The target is a DUF6966 domain-containing protein from Pseudomonas, with this sequence: MKDIRKISTTLARTAELLRTFGHPQWVDRLEECSLALPQDTAYAFSRLMSLYGGMGSINDVVLYENAKPLLDENNELQGLLSVLHQLCAGSH

The starting binder is a nanobody, numbered sequentially along its chain: EVQLVESGGGVVQPGGSLRLSCVASRIISNIELMAWYRQTPGNQRDWLATIWRSGTAIYADSVKGRFTVSRDNAKNTVYLQMNSLRPEDTALYYCRDYDNNYWGQGTLVTVSS

This is the structural model for those sequences.
Amino acid sequence: MKDIRKISTTLARTAELLRTFGHPQWVDRLEECSLALPQDTAYAFSRLMSLYGGMGSINDVVLYENAKPLLDENNELQGLLSVLHQLCAGSH
Amino acid sequence: EVQLVESGGGVVQPGGSLRLSCVASRIISNIELMAWYRQTPGNQRDWLATIWRSGTAIYADSVKGRFTVSRDNAKNTVYLQMNSLRPEDTALYYCRDYDNNYWGQGTLVTVSS
């Protein structure tokens, strides 16, 4: 049984954080997954999992402000991404 | 209409402890994702910790090991246990409900030597 609400809420915060720090291409991909979740959960999970791994994946994103990497915001982002991965991987 | 109410702030000496509470209105039940932030004058709000309904939590490095977030879902309450407090922890502390995008009004913590 997949906790769709937990995944959706986690996705929404992750997208908000990425939008705040200027990553609209990643936001677009996360929002596609969020819209697909209630109707086609298997597709949405597959799309989400495809964002992880490899060079240039969502795991490589670094948040900046004024050309300096943000310590706590990157810590939050990586934590959110880790939880989201666990939620989606458990459904495969 | 009351959404989120923080409490437990006060004045404490360095090295001391405080426990903050954030009580959500019964109208907003089953909140999945809650967070604590803090703000000093002239600065933006800094993220401290996030907690899922399951009790899973993540922390900012600046507070990891000193602060612990927990929740009581039956009471719609999230807690922030703050230990080993430092003068730089002096701030207005906010909780945030990510499900409904609400903020509390804040509770003041002053760590004074």

Every structure and outcome here is a computed prediction, untested by experiment.

Our first variant makes two swaps in the binder, glutamate 32 to tyrosine in CDR1 and threonine 50 to histidine in CDR2. Glu32 rests against the target's Lys6 and Thr9, near its similarly charged Asp3, while Thr50 grazes target Glu76. Computed binding drops sharply, and no reliable pose emerges. Either ring might crowd the interface.

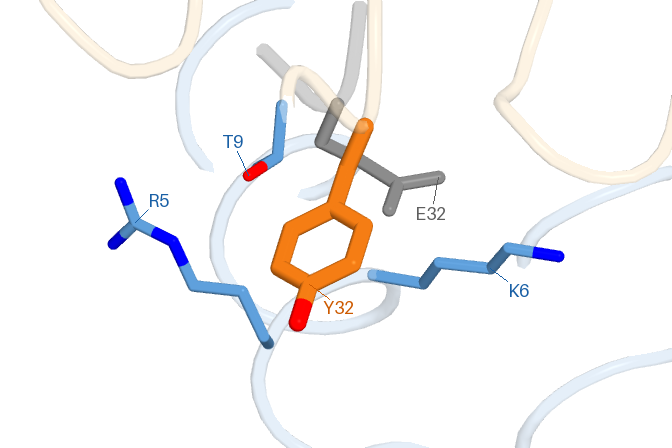
Glutamate 32 to tyrosine near Arg5, Lys6 and Thr9, with the old side chain gray, the new one orange and target residues blue. Here and below, any dashes link polar atoms that lie close in one sampled model; the description keeps to bonds found in a majority of the models.

Our parent, the best design so far, is still the starting nanobody. Now take tyrosine 98 to arginine in CDR3, where the tyrosine lies against target Arg13 and hydrogen-bonds to it and to Glu76. The modelled interaction gets far weaker. Arg98 cannot be placed with confidence, but repulsion from Arg13 is a plausible cause.

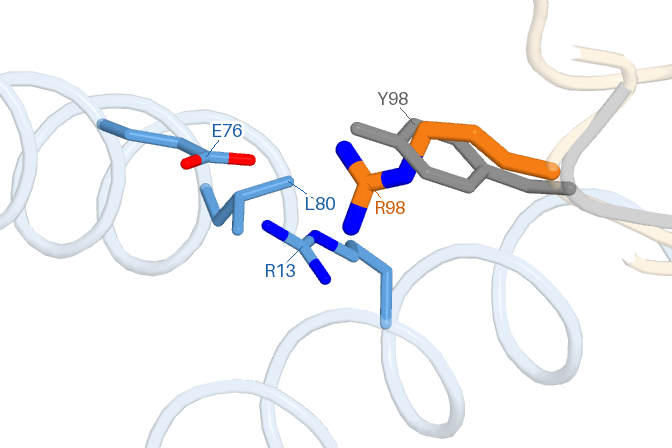
Tyrosine 98 to arginine, overlaid on the parent's pose near target Arg13 and Glu76.

Next, glutamate 32 to tyrosine comes with serine 54 to lysine in CDR2. Both original residues touch target Lys6, the serine through a hydrogen bond. The pair is predicted to destabilize the complex greatly, leaving its arrangement uncertain. Lys54 could repel Lys6, although Tyr32 now features in two heavy losses and is also a suspect.

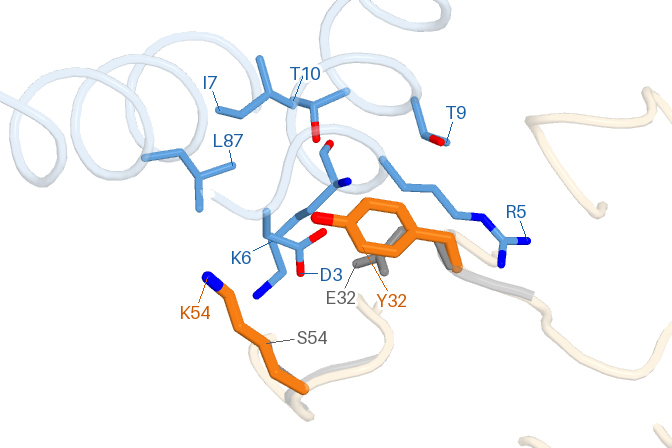
Glutamate 32 to tyrosine and serine 54 to lysine, overlaid on the parent's pose around target Lys6 and Thr9.

What about serine 54 to asparagine with tyrosine 98 to phenylalanine? Ser54 hydrogen-bonds to the target's Lys6, and Tyr98 to its Arg13 and Glu76. Computed binding goes far down, with no dependable pose. Disturbing polar contacts at two sites together may be too costly, but we cannot blame any particular bond.

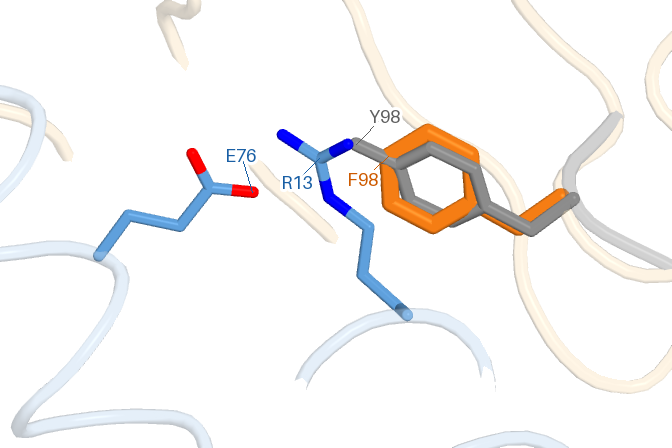
Tyrosine 98 to phenylalanine, overlaid on the parent's pose beside target Arg13 and Glu76.

Now we pair serine 54 to tyrosine with arginine 96 to serine in CDR3. Ser54 has its bond to target Lys6, and Arg96 forms a salt bridge with target Glu16 while sitting near the positive Arg13. The modelled interaction is much weaker, and its geometry is unclear. Losing the bridge may outweigh any relief from repulsion, or the tyrosine may fit poorly.

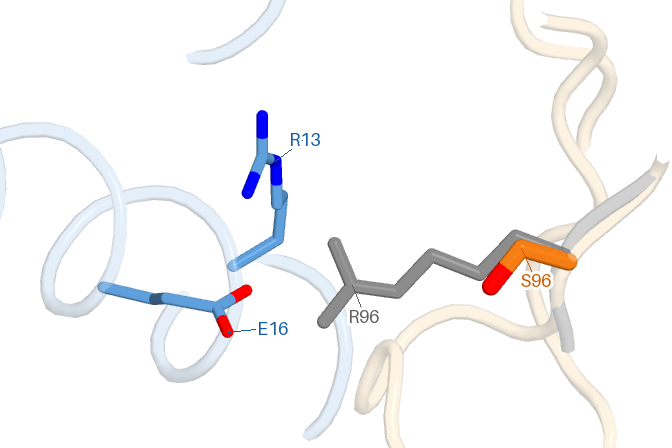
Arginine 96 to serine, overlaid on the parent's pose near target Arg13 and Glu16.

In CDR1, consider serine 29 to arginine and asparagine 30 to isoleucine. Ser29 just brushes target Arg5, while Asn30 leans on it and makes a backbone hydrogen bond. Computed binding goes up, and this variant becomes the parent. Arg29 still only brushes Arg5, and Ile30 lies against it without that bond, so the contacts don't readily explain the gain.

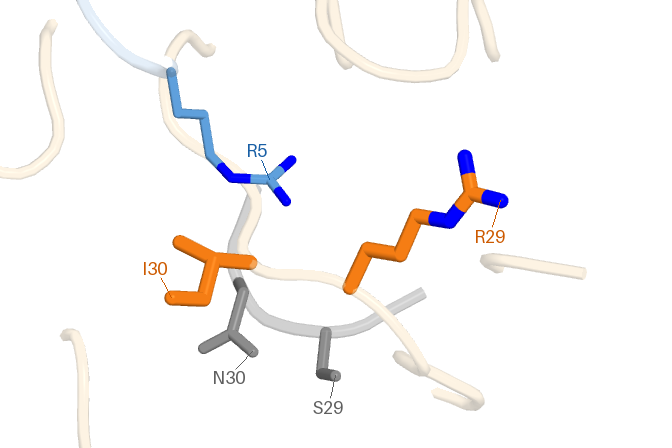
Serine 29 to arginine and asparagine 30 to isoleucine beside target Arg5.

In this parent, CDR3's Asp99 hydrogen-bonds to target Thr9. Swapping aspartate 99 to methionine is predicted to destabilize the complex severely. There is no trustworthy pose, but methionine gives up both a good hydrogen-bond acceptor and a negative charge near target Arg5, which probably matters.

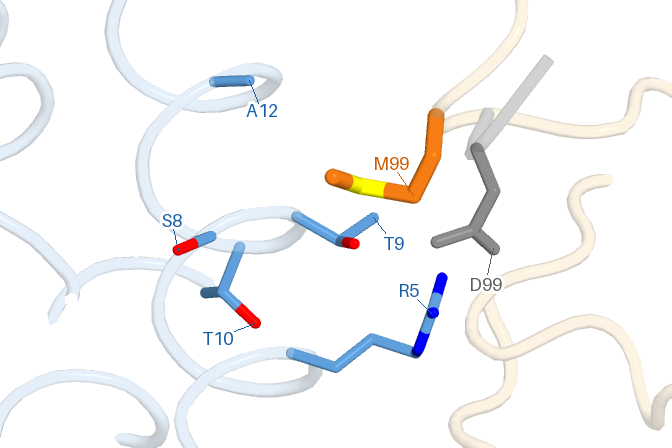
Aspartate 99 to methionine, overlaid on the parent's pose near target Arg5 and Thr9.

Over in CDR2, we have threonine 56 to phenylalanine and tyrosine 59 to histidine. The old residues make glancing contact with the target's Val83 and Asn75, respectively. The modelled interaction gets weaker, so the parent stays. Phe56 settles against Val83 and His59 still skims Asn75. Among other shifts, binder Ile58 leaves target Leu80, and binder Asp61 loses a hydrogen bond to Asn75. The added hydrophobic contact may not repay that rearrangement.

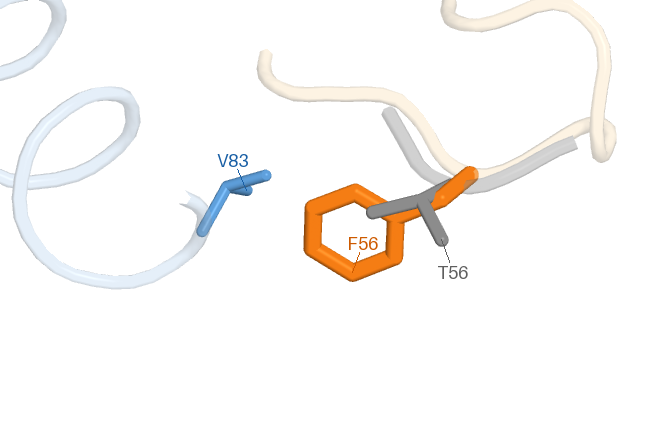
Threonine 56 to phenylalanine beside target Val83.

Staying in CDR2, take tryptophan 52 to leucine. The tryptophan nestles against the target's Lys6, Leu80 and Val83 and hydrogen-bonds to its Thr10. Computed binding falls steeply, and the pose becomes uncertain. Leucine is hydrophobic too, but it lacks the ring NH and is probably too small to span these residues.

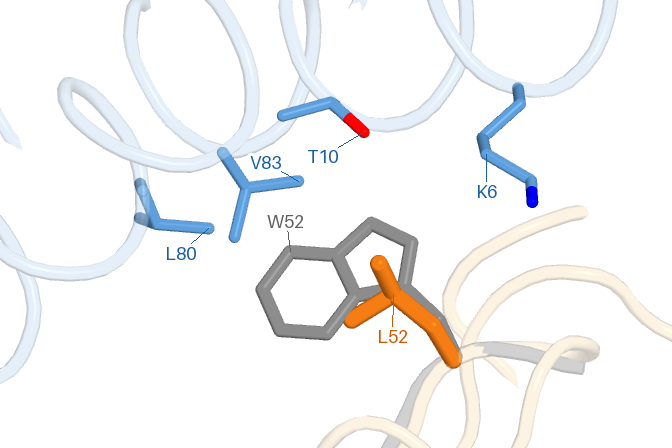
Tryptophan 52 to leucine, overlaid on the parent's pose among target Lys6, Thr10, Leu80 and Val83.

The next variant combines serine 54 to aspartate with aspartate 99 to glutamate. In this parent, Ser54 hardly reaches target Lys6, and Asp99 hydrogen-bonds to target Thr9. The modelled interaction gets stronger, and both swaps carry forward. Asp54 forms a salt bridge with Lys6, while Glu99 forms one with target Arg5 and rests on Thr9. Binder Thr56 also gains a hydrogen bond to Lys6. Matching these positive charges likely helps, though neither swap is tested alone.

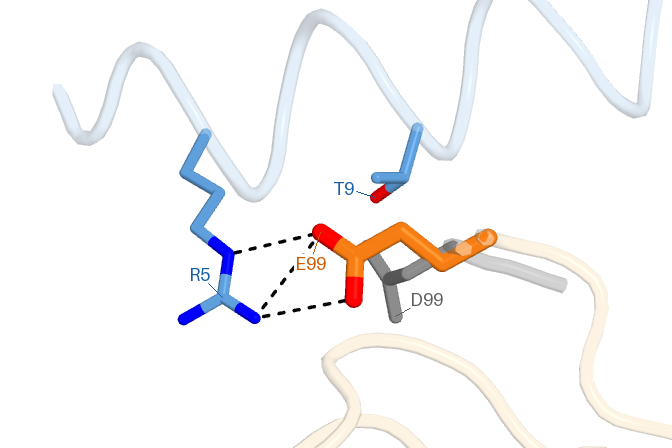
Aspartate 99 to glutamate beside target Arg5 and Thr9.

Now consider threonine 50 to asparagine, where the threonine only grazes target Glu76. This swap is predicted to stabilize the complex, giving us a new parent. Asn50 hydrogen-bonds to Glu76, presumably because its amide reaches farther than threonine's hydroxyl. That seems to outweigh binder Ile58 losing contact with target Leu80.

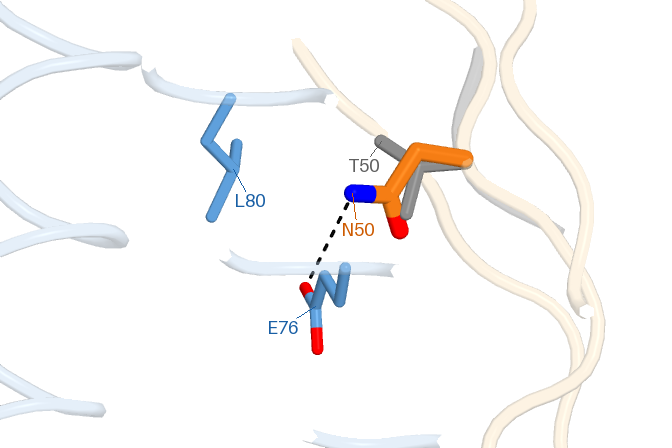
Threonine 50 to asparagine near target Glu76 and Leu80.

Then come tryptophan 52 to phenylalanine and glutamate 99 to aspartate. Trp52 still touches the target's Lys6, Thr10, Leu80 and Val83, and Glu99 pairs with its Arg5. Computed binding goes down a long way, with no reliable pose. The smaller ring, unable to hydrogen-bond to Thr10, is the likelier cause, since earlier parents accommodate Asp99.

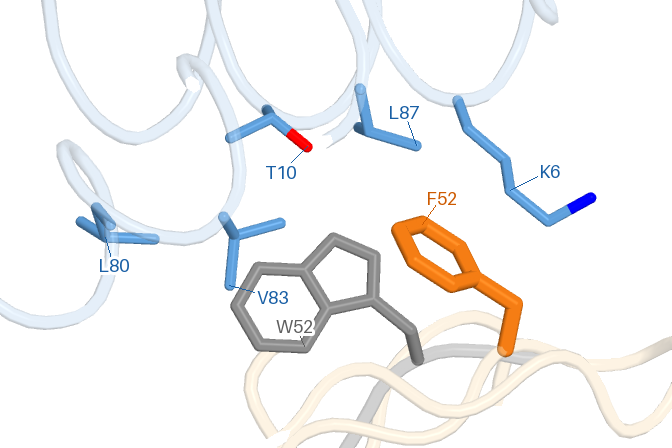
Tryptophan 52 to phenylalanine among target Lys6, Thr10, Leu80 and Val83.

What happens with tyrosine 59 to arginine and tyrosine 98 to leucine? Tyr59 has no consistent target contact, while Tyr98 lies against target Arg13 and hydrogen-bonds to Glu76. The modelled interaction is essentially unchanged, and we keep the parent. Arg59 finds no steady partner, and Leu98 keeps the Arg13 contact without the bond. So the hydroxyl looks dispensable here, perhaps offset by binder Ile58 and Glu99 regaining contact with target Leu80 and Thr9.

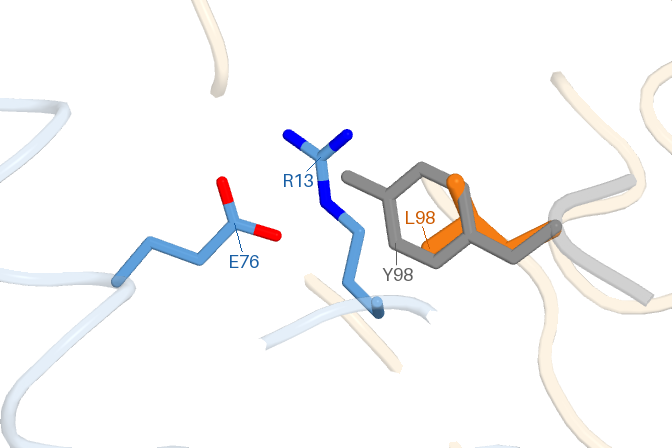
Tyrosine 98 to leucine beside target Arg13 and Glu76.

Next are asparagine 50 to threonine and glutamate 99 to aspartate, replacing the partners of target Glu76 and Arg5. Computed binding goes down. Asp99 keeps the Arg5 salt bridge and hydrogen-bonds to target Thr9, but Thr50 scarcely reaches Glu76, and binder Trp47 loses contact with target Asp72. Since Asn50 helps as a lone swap, its removal could account for the decline.

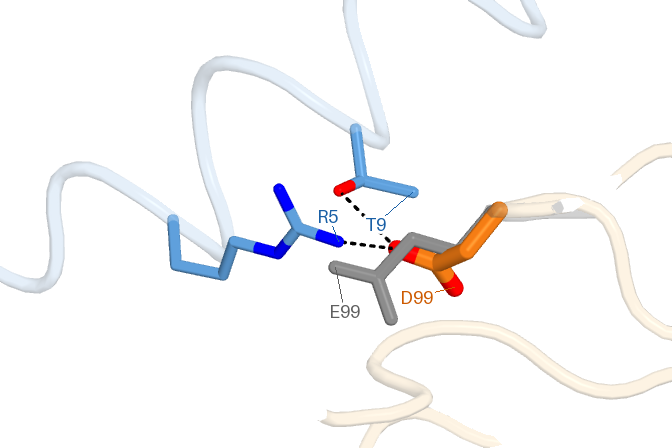
Glutamate 99 to aspartate beside target Arg5 and Thr9.

We return to tryptophan 52 to leucine, now in a parent carrying Asn50, Asp54 and Glu99. The tryptophan has the same partners on the target, Lys6, Thr10, Leu80 and Val83. Again the modelled interaction gets far weaker and the pose is unresolved. The added polar contacts apparently cannot stand in for this ring.

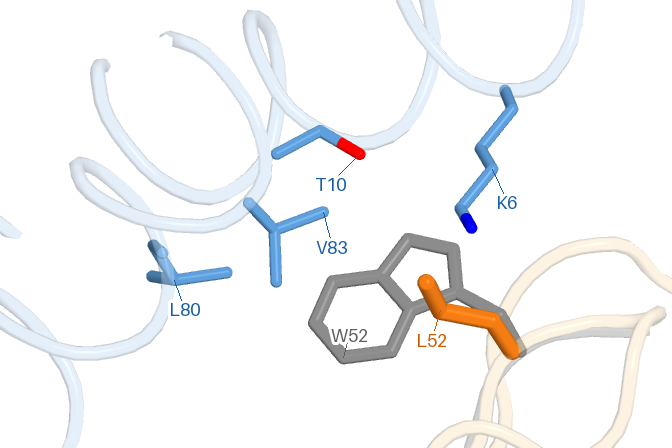
Tryptophan 52 to leucine, overlaid on the current parent's pose among target Lys6, Thr10, Leu80 and Val83.

Take glutamate 99 to leucine, at the residue bridging to target Arg5. The swap is predicted to destabilize the complex. Leu99 rests on target Thr9, but the salt bridge is gone, as is a backbone hydrogen bond that the parent's Ile30 makes to Arg5. Together with the methionine result, this suggests that position 99 is better served by an acid.

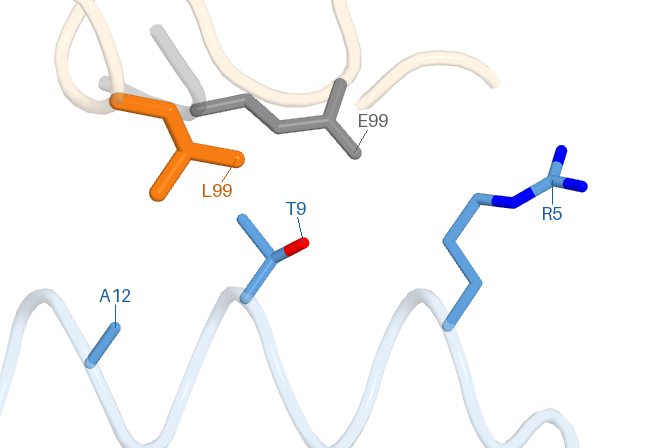
Glutamate 99 to leucine near target Arg5, Thr9 and Ala12.

Another variant joins asparagine 50 to lysine with isoleucine 58 to asparagine, both in CDR2. Asn50 hydrogen-bonds to target Glu76, and Ile58 covers target Gly79. Computed binding plunges, leaving no dependable pose. Lysine may be too long despite its complementary charge, or asparagine may cover the helix surface poorly.

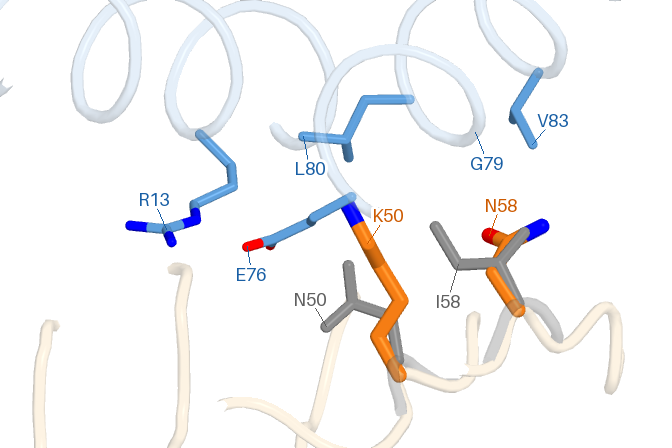
Asparagine 50 to lysine and isoleucine 58 to asparagine, overlaid on the parent's pose near target Glu76, Gly79 and Leu80.

The best design overall therefore carries serine 29 to arginine, asparagine 30 to isoleucine, threonine 50 to asparagine, serine 54 to aspartate and aspartate 99 to glutamate. Its modelled interaction is far stronger than at the start, and its interface is predicted with confidence.

Here is its sequence: EVQLVESGGGVVQPGGSLRLSCVASRIIRIIELMAWYRQTPGNQRDWLANIWRDGTAIYADSVKGRFTVSRDNAKNTVYLQMNSLRPEDTALYYCRDYENNYWGQGTLVTVSS

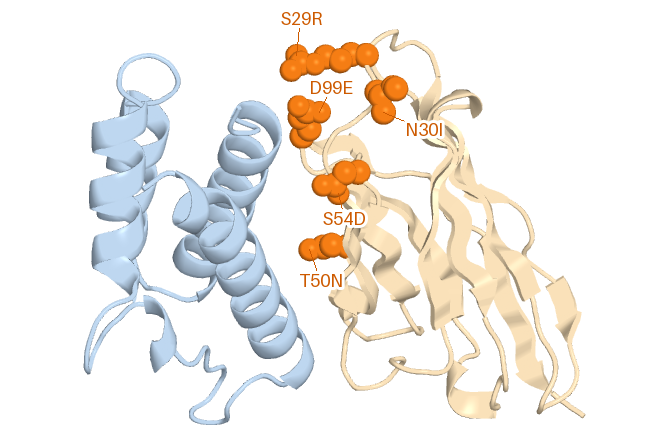
The whole final complex, with the target pale blue, the binder pale orange and side chains that differ from the start as orange spheres.

So what does this target want? The predictions favor tryptophan at binder position 52, spanning the target's Lys6, Leu80 and Val83 while hydrogen-bonding to Thr10. They favor acids at 54 and 99, facing target Lys6 and Arg5, and asparagine at 50 to reach Glu76. Position 98 lies against target Arg13, with tyrosine or, in the later background, leucine. The best design also keeps Glu32, Ile58 and Arg96, though none is tested alone, along with untested framework contacts from Tyr37, Trp47 and Asp61.

The predictions argue most directly against shrinking Trp52, putting arginine at 98, or making 99 hydrophobic. Paired swaps also caution against tyrosine at 32 and bulky or positive residues at 50 and 54. In short, they favor keeping the tryptophan and matching the charged target residues around it with polar side chains of suitable reach.